User: What surface does this nanobody cover on its target, a DUF2218 domain-containing protein from Actinomycetes?

Target: MTFVSEGTSATDRAERYGSQLVKHFTHKDLEGSWEDGRGFVRFSAGLASFTAAPDALRLRVEADSEEGVERLRDVVERHLVRFGTRDELTVTWSDSGSEN

Starting nanobody: QGQLVESGGGLVQPGGSLRLSCADAGSFFGISSMAWYRQAPGKERELVARIHIGGSTYYADFVKGRFTISRDNAKSTLYLQMNSLKPEDTAMYYCARSGFSSYDFKDYWGQGTRVTVSA

This is the structural model for those sequences.
């Protein structure tokens, strides 16, 4: 069974932050790529994917358990917020199968 | 590298309340996500609640509506307000701070505080 959670981070620099996230994790030898405003990273807990929109970076995390999705939300949010400290980035997680 | 010190556990009757505290002596408190885990005898350690670095919260299904996680960055302290306690909540409760380093989700743990809910 696959659990899914979607998130949004408002920014007009979504391409920059999305590519930075993916490059950070691929430098740690995780599988991932970023092309044409979209990307992903495969974690042991599941998959994170990203889409750059003009006004937001959109995030999607999926795992085989709710705890796995929660771990993915945490790791992605922590890194994005750290990278985007100057822009005061935040993430709002909403909708999708993350309903408890 | 701070140390996490939990407190506030104790013996309480069913229906009662406790507030757990976790002091983080390190300087990473305001830039870390923080969580409470629990472990009952003979069971695996399980996530109770998390407060993400951006302020959003997550609660496991078994505790939603009864427990509230919060933090006070000025005091470098994480809290878990536990209301309507049940015997099933009896466990060691651990504070955890998330690391920054890798996807393997290594956390820094305290020694725990014991909560016992019995008549």
């Amino acid at each position: 069974m696959t659990f899914v959670s979607e998130g949004t981070s408002a920014t007009d620099r979504a391409e920059r932050y999305g590519s930075q996230l993916v490059k950070h994790f691929t430098h740690k030898d995780l599988e991932g790529s970023w092309e044409d405003g979209r990307g992903f990273v495969r974690f042991s807990a599941g998959l994170a994917s990203f889409t750059a929109a003009p006004d937001a970076l959109r995030l999607r995390v999926e795992a085989d358990s709710e705890e796995g999705v929660e771990r993915l939300r945490d790791v992605v949010e922590r890194h994005l917020v750290r990278f985007g400290t100057r822009d005061e980035l935040t993430v709002t997680w909403s909708d999708s199968g993350s309903e408890n | 590298q701070g140390q996490l010190v939990e407190s506030g556990g104790g013996l309480v009757q069913p229906g009662g309340s406790l507030r757990l505290s976790c002091a983080d002596a390190g300087s990473f408190f305001g830039i870390s996500s923080m969580a409470w885990y629990r472990q009952a005898p003979g069971k695996e350690r399980e996530l109770v609640a998390r407060i993400h670095i951006g302020g959003s919260t997550y609660y496991a299904d078994f505790v939603k509506g009864r427990f509230t996680i919060s933090r006070d960055n000025a005091k470098s302290t994480l809290y878990l307000q536990m209301n309507s306690l049940k015997p099933e909540d009896t466990a060691m409760y651990y504070c955890a701070r998330s690391g920054f380093s890798s996807y393997d989700f290594k956390d820094y743990w305290g020694q725990g505080t014991r909560v016992t809910v019995s008549a």

Model: It mainly covers a highly charged helix. With each chain numbered sequentially, not by an antibody scheme, the target presents acidic Glu70, Asp74 and Glu77 beside basic Arg71 and Arg78. The binder's CDR2 meets the acidic residues, while CDR3 engages the arginines and reaches the target's Leu30, Ala45 and Val75. All structures and outcomes here are computed, not measured in a laboratory.

User: Does Y58H increase binding, decrease it or leave it unchanged?

Model: It decreases predicted binding relative to the template, meaning the best design so far. The binder's Tyr58, in CDR2, rests against target Glu66 and Glu70. The smaller histidine may cover them less well, but the variant has no reliable pose to show this.

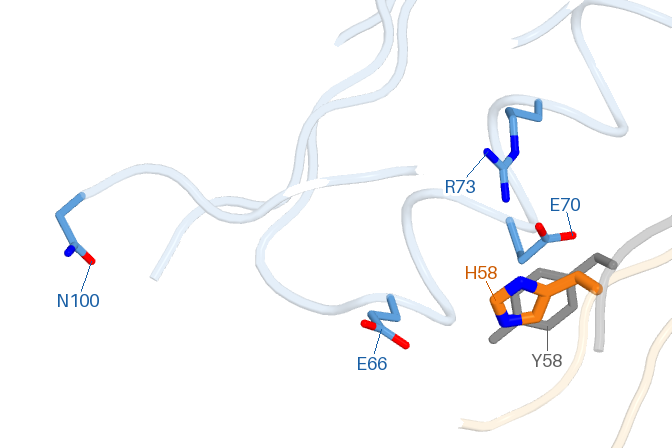
Y58H near target Glu66, Glu70 and Arg73, with the old side chain gray, the new one orange and target residues blue. In every panel, a dashed line is a polar contact in that particular model; only those that persist from model to model count as bonds in the text.

User: Does Y58K favour or disfavour binding?

Model: It disfavours binding in the prediction. Lysine might seem suited to the target's Glu66 and Glu70, yet no dependable complex emerges. In this template, a positive charge apparently does not make up for the lost tyrosine packing.

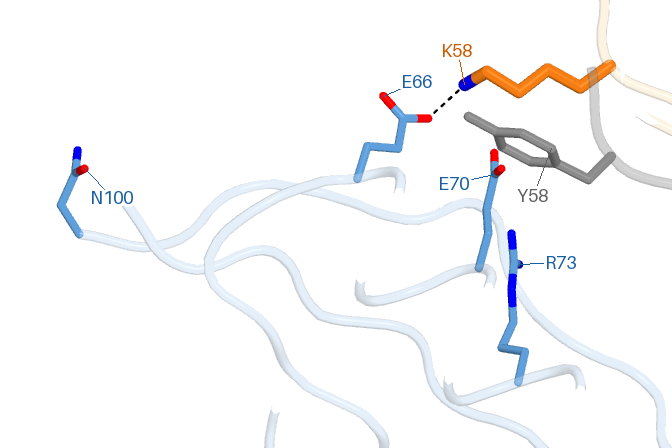
Y58K beside target Glu66, Glu70 and Arg73.

User: Would S33T/Y58I/D107Y bind less well than the template?

Model: Yes, it is expected to bind less well. Besides changing Tyr58, it alters the binder's Ser33, which hydrogen-bonds to target Asp74, and removes the charge that pairs binder Asp107 with target Arg71. The pose is uncertain, and no single replacement can be blamed.

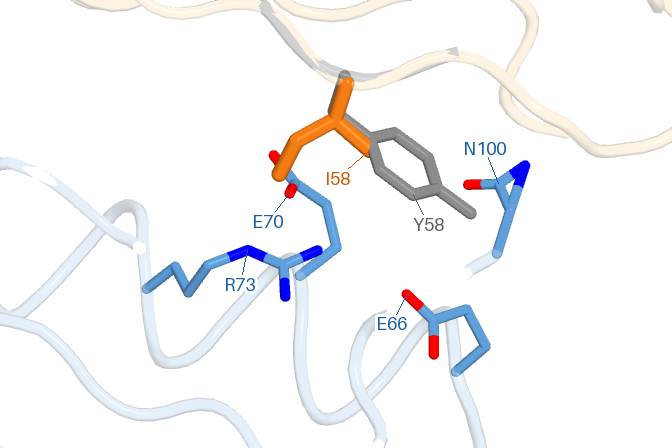
Y58I, laid onto the template's pose, near target Glu66, Glu70 and Arg73.

User: Will F100P let the binder engage the target more strongly?

Model: Yes, far more strongly by prediction, and this variant becomes the template. Phe100 in the binder's CDR3 only grazes target Arg78, His79 and Arg82, whereas Pro100 makes a backbone hydrogen bond to Arg78. Binder Ser102 gains one too, Tyr103 reaches target Phe25, and framework Leu47 meets target Glu70, although binder Ser98 loses its contacts with Asp74 and Arg78. Proline restricts the backbone and may hold the loop in a shape that fits the helix.

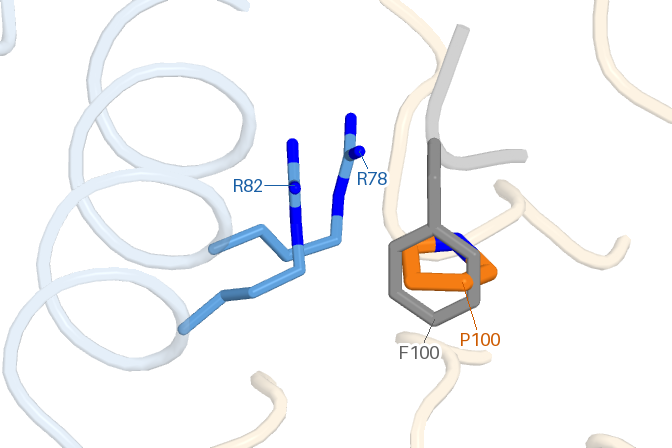
F100P with target Arg78 and Arg82.

User: Is H52N enhancing, neutral or detrimental for affinity?

Model: Strongly detrimental to predicted affinity. The binder's His52, in CDR2, hydrogen-bonds to target Glu70 and lies against both Glu70 and Asp74. Asparagine can also form hydrogen bonds, but gives no convincing complex, suggesting that the ring's reach or packing surface matters.

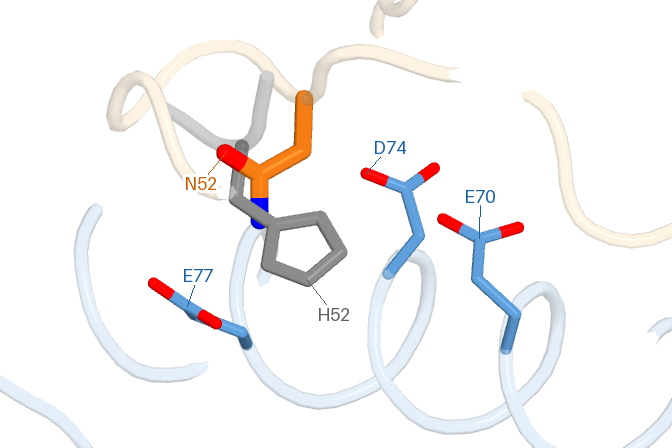
H52N facing target Glu70, Asp74 and Glu77.

User: How does H52K bind compared with the template?

Model: It is modelled as binding much more weakly, with no settled placement. Lysine complements the charge of target Glu70 and Asp74, but its flexible chain is probably a poor substitute for a flat ring against the helix.

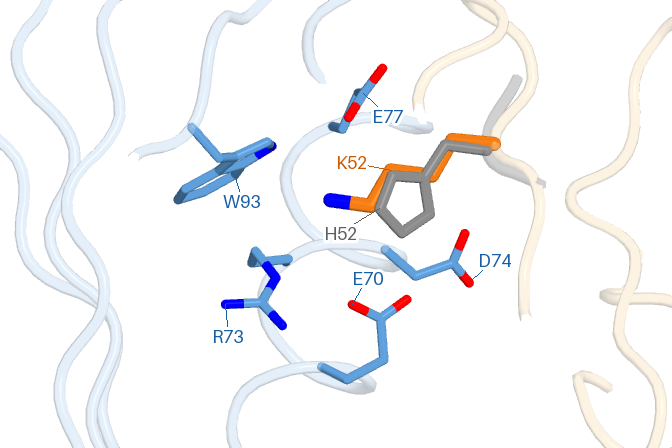
H52K, superimposed on the template's pose, among target Glu70, Arg73, Asp74 and Glu77.

User: Is binding increased, decreased or unchanged with G99D/S102E/Y103F?

Model: Greatly decreased, the prediction says. The binder's Gly99 and Ser102 both make backbone hydrogen bonds to target Arg78, while its Tyr103 contacts target Phe25, Lys28 and Leu30. Acids near an arginine look attractive, but larger side chains could distort the loop that supplies those bonds. Without a trustworthy pose or separate variants, the cause stays open.

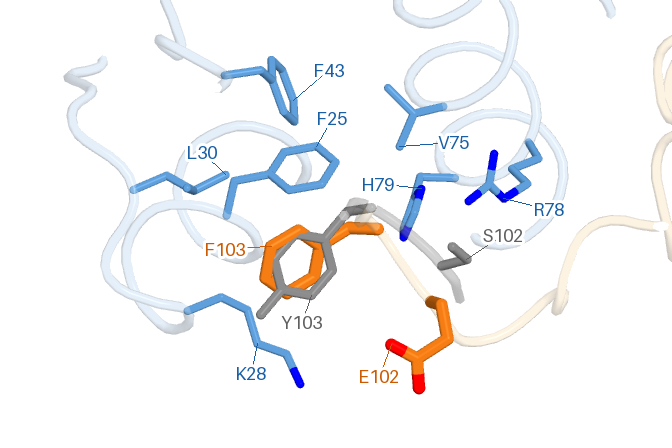
Y103F and S102E with target Phe25, Lys28, Leu30 and Arg78.

User: Does R50Y favour or disfavour binding?

Model: It heavily disfavours predicted binding. Arg50 in the binder's CDR2 forms a salt bridge with target Glu70 and leans on Asp74. Tyrosine is neutral and cannot keep that charge pair, which may be why the binder finds no clear position.

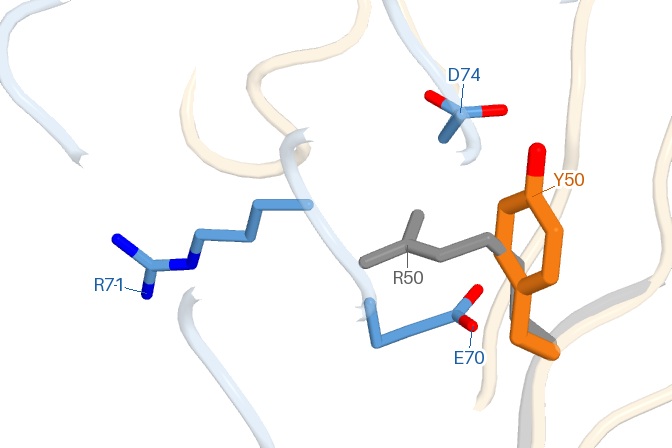
R50Y, placed on the template's pose, beside target Glu70, Arg71 and Asp74.

User: Would S101Y bind less well than the template?

Model: No, it is predicted to bind about as well. This CDR3 position keeps its backbone hydrogen bond to target His79, and the new ring adds packing against target Arg82. The extra contact brings no clear benefit, so the template keeps Ser101.

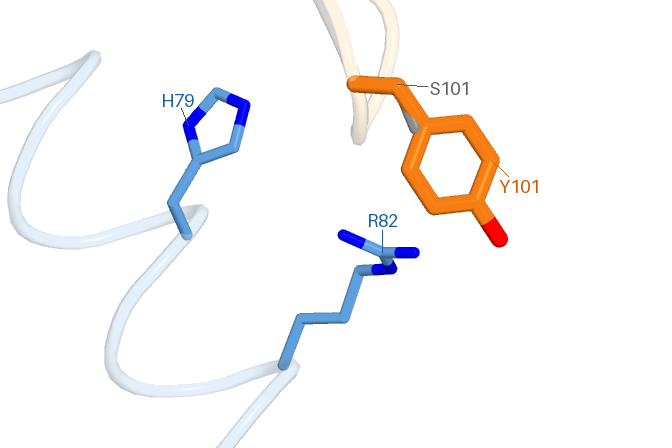
S101Y next to target His79 and Arg82.

User: Will R50K let the binder engage more strongly?

Model: No, far less strongly in the prediction, which yields no credible docking. Lysine retains the positive charge, so charge alone seems insufficient. Arginine's longer reach and broad guanidinium group may be needed to pair with target Glu70 while lying against Asp74.

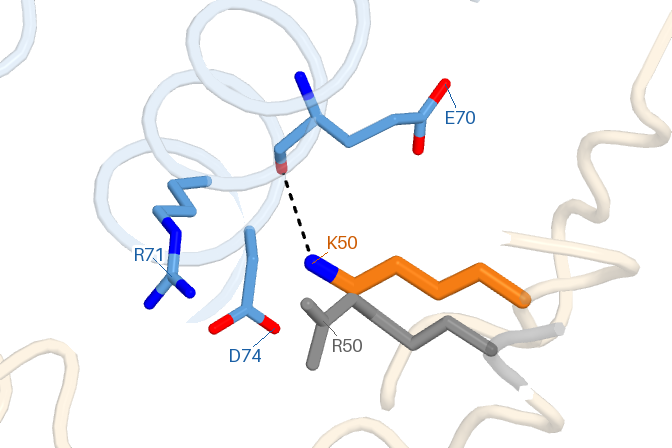
R50K with target Glu70, Arg71 and Asp74.

User: How would you class Y58R for affinity: enhancing, neutral or detrimental?

Model: Severely detrimental to computed affinity. The binder gives up its tyrosine packing against target Glu66 and Glu70, and no reliable arrangement replaces it. Arginine could in principle pair with either acid, but this template appears to depend on the tyrosine.

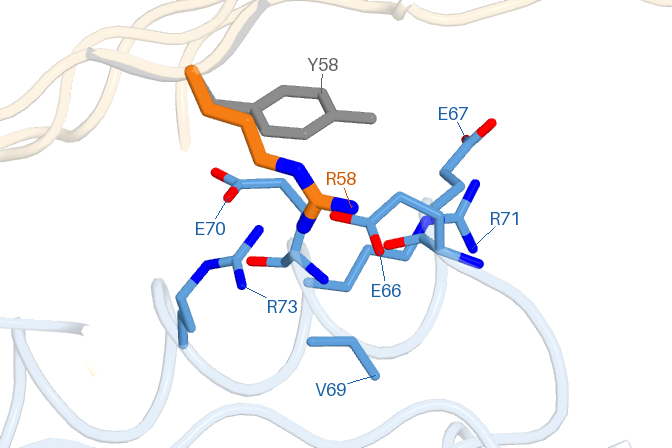
Y58R, overlaid on the template's pose, near target Glu66, Glu70 and Arg73.

User: Describe how S102Y binds compared with the template.

Model: It is expected to bind much more weakly. Binder Ser102 holds target Arg78 through its backbone, which tyrosine could also do, so that contact does not explain the loss. The bulky ring may crowd the loop, though the variant's placement is too uncertain to tell.

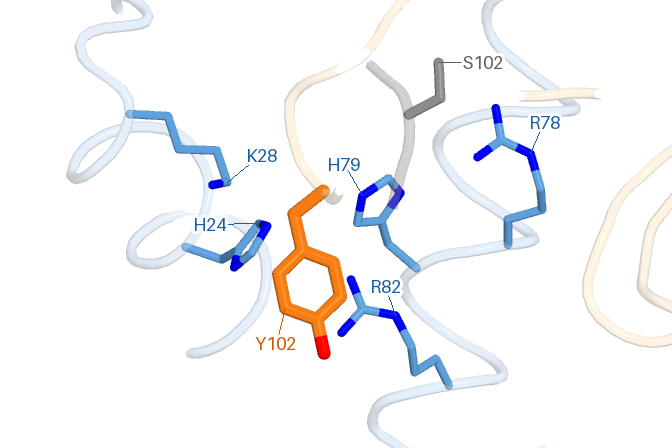
S102Y, laid onto the template's pose, among target Lys28, Arg78, His79 and Arg82.

User: Does S56K/P100Y/Y103W increase binding, decrease it or leave it unchanged?

Model: It sharply decreases predicted binding and leaves the complex unresolved. In the template, binder Ser56 only brushes target Glu77, Pro100 bonds to target Arg78, and Tyr103 sits against target Phe25, Lys28 and Leu30. Losing proline is a plausible cause given F100P, but the other replacements may contribute.

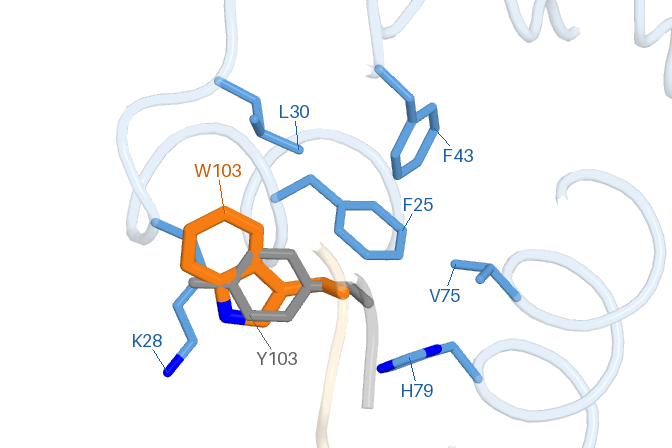
Y103W with target Phe25, Lys28 and Leu30.

User: Does H52Y/S101Y/Y103I favour or disfavour binding?

Model: It favours predicted binding, and all three replacements enter the template. Like histidine, binder Tyr52 contacts target Glu70 and Asp74, but it adds hydrogen bonds to the Glu70 backbone and Arg73, plus packing against Arg73 and Trp93. Binder Tyr101 adds contact with target Arg82, and Ile103 covers the same target residues as the tyrosine it replaces.

The binder's Ser33 and Ile53 also gain backbone hydrogen bonds to target Asp74 and Glu77 respectively, while its Leu47 and Arg50 lose some packing. Tyrosine's longer reach at position 52 is an appealing explanation, but no variant isolates it.

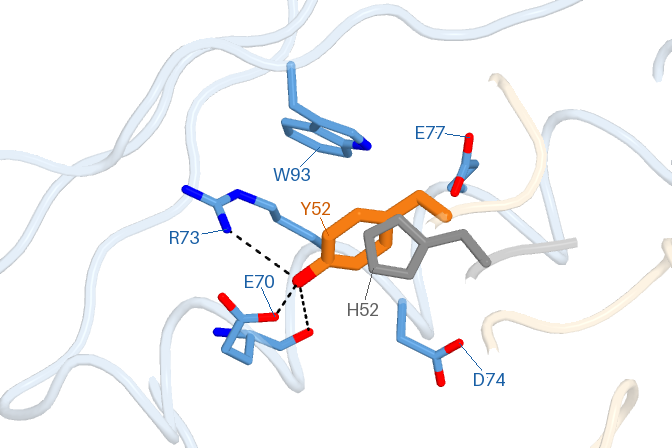
H52Y among target Glu70, Arg73, Asp74, Glu77 and Trp93.

User: Would R50E/P100Y/F105Q bind less well than the template?

Model: Yes, far less well by prediction, with no well-defined pose. Binder position 50 now brings an acid toward target Glu70, and CDR3 loses its proline. Polar glutamine also replaces binder Phe105, which nestles against target Phe43, Ala45, Arg71 and Val75. Each change could hurt, and their effects cannot be separated.

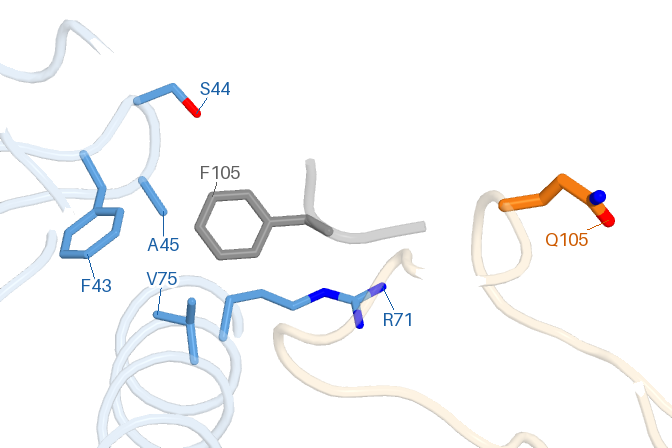
F105Q, set on the template's pose, near target Phe43, Ala45, Arg71 and Val75.

User: Will S56F let the binder engage the target more strongly?

Model: Yes, more strongly as modelled, so Phe56 joins the template. Ser56 in the binder's CDR2 touches target Trp93 and hydrogen-bonds to its backbone. Phenylalanine gives up that bond but spreads across target Arg73, Trp93 and Ser94. Binder Tyr52 meanwhile trades contact with Trp93 for Glu77. The broader packing probably outweighs the lost bond.

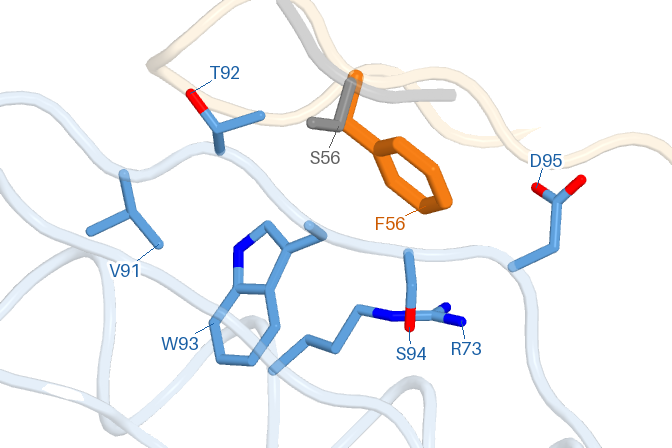
S56F beside target Arg73, Trp93 and Ser94.

User: Is S33G/R50H/S102K enhancing, neutral or detrimental for affinity?

Model: Highly detrimental to predicted affinity. The binder loses Ser33's hydrogen bonds to target Asp74 and Arg50's salt bridge to target Glu70, and the new glycine and histidine hardly reach those acids. Binder Lys102 keeps the backbone bond to target Arg78, but the nanobody shifts, separating its Phe105 from target Phe43 and Ala45 and breaking its Tyr101 bond to His79. Losing arginine fits the other position 50 results, without being proven the cause here.

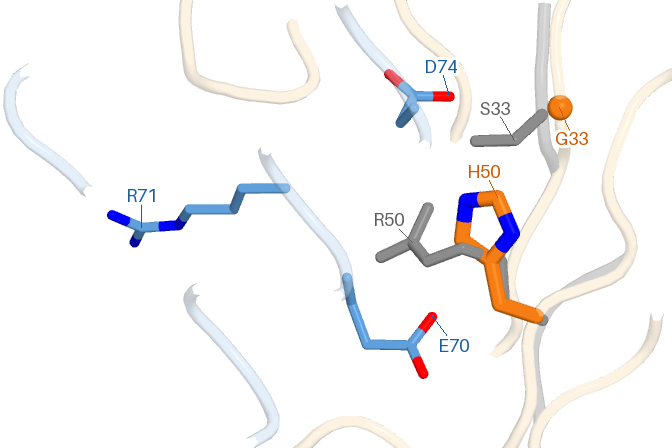
R50H and S33G facing target Glu70, Arg71 and Asp74.

User: How does Y58N/S98H/G99Y bind compared with the template?

Model: Its computed binding is much weaker, and its orientation is unclear. In the template, the binder's Tyr58 rests on target Glu70, its Ser98 hydrogen-bonds to target Asp74, and its Gly99 backbone bonds to target Arg78. Two rings may not fit where CDR3 has such small residues, although the three replacements are only assessed together.

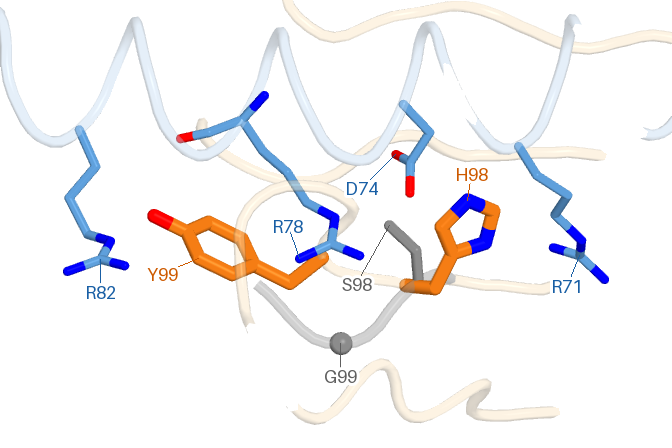
S98H and G99Y, superimposed on the template's pose, near target Arg71, Asp74, Arg78 and Arg82.

User: On the current template, is binding increased, decreased or unchanged with Y58R?

Model: Essentially unchanged in the prediction, so Tyr58 stays. Binder Arg58 swaps tyrosine's packing on target Glu70 for a salt bridge with Glu66, but also lies against the like-charged Arg73. The binder's Leu47 and Tyr52 lose packing on Glu70 too, so gains and losses may cancel. The same replacement is very costly on an earlier template, which suggests that the added contacts elsewhere make this position more tolerant.

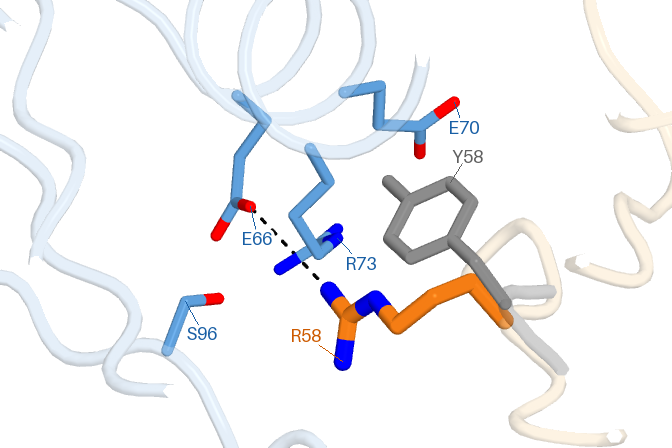
Y58R with target Glu66, Glu70 and Arg73.

User: Which design comes out best overall?

Model: The one carrying H52Y/S56F/F100P/S101Y/Y103I. It is predicted to bind far better than the start, with a confidently modelled interface.

Its sequence: QGQLVESGGGLVQPGGSLRLSCADAGSFFGISSMAWYRQAPGKERELVARIYIGGFTYYADFVKGRFTISRDNAKSTLYLQMNSLKPEDTAMYYCARSGPYSIDFKDYWGQGTRVTVSA

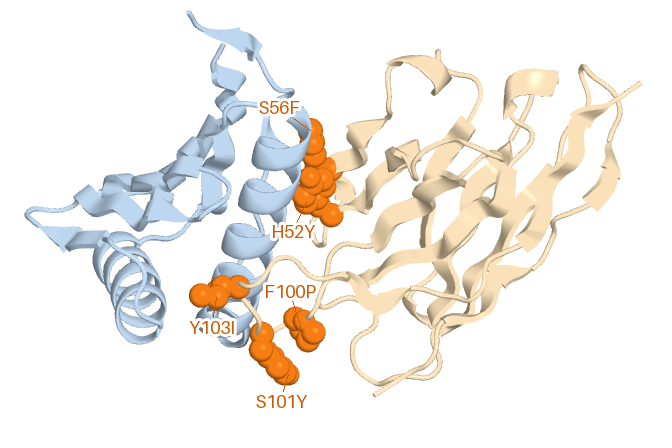
The whole final complex, with the target pale blue, the binder pale orange and side chains that differ from the start as orange spheres.

User: What does this target want from a binder?

Model: Along the helix's acidic face, the predictions favour binder Arg50 paired with target Glu70, and small hydrogen-bonding serines at binder positions 33 and 98 beside Asp74. In CDR2 they favour a hydrogen-bonding ring at 52 and an aromatic at 56 against target Arg73 and Trp93, while binder Ile53 and Gly54 offer backbone bonds to Glu77.

In CDR3 they favour proline at 100, with small residues at 99 and 102, presenting the backbone to target Arg78. The best design also covers the neighbouring hydrophobic surface with its Ile103 and Phe105, and pairs its Asp107 with target Arg71. Binder position 101 accepts serine or tyrosine, and tyrosine is the most dependable choice at 58.

The predictions argue against replacing binder Arg50, even with lysine, removing the ring at 52, or adding bulk at 102. They also discourage choosing residues by opposite charge alone, since shape appears to matter at least as much on this surface.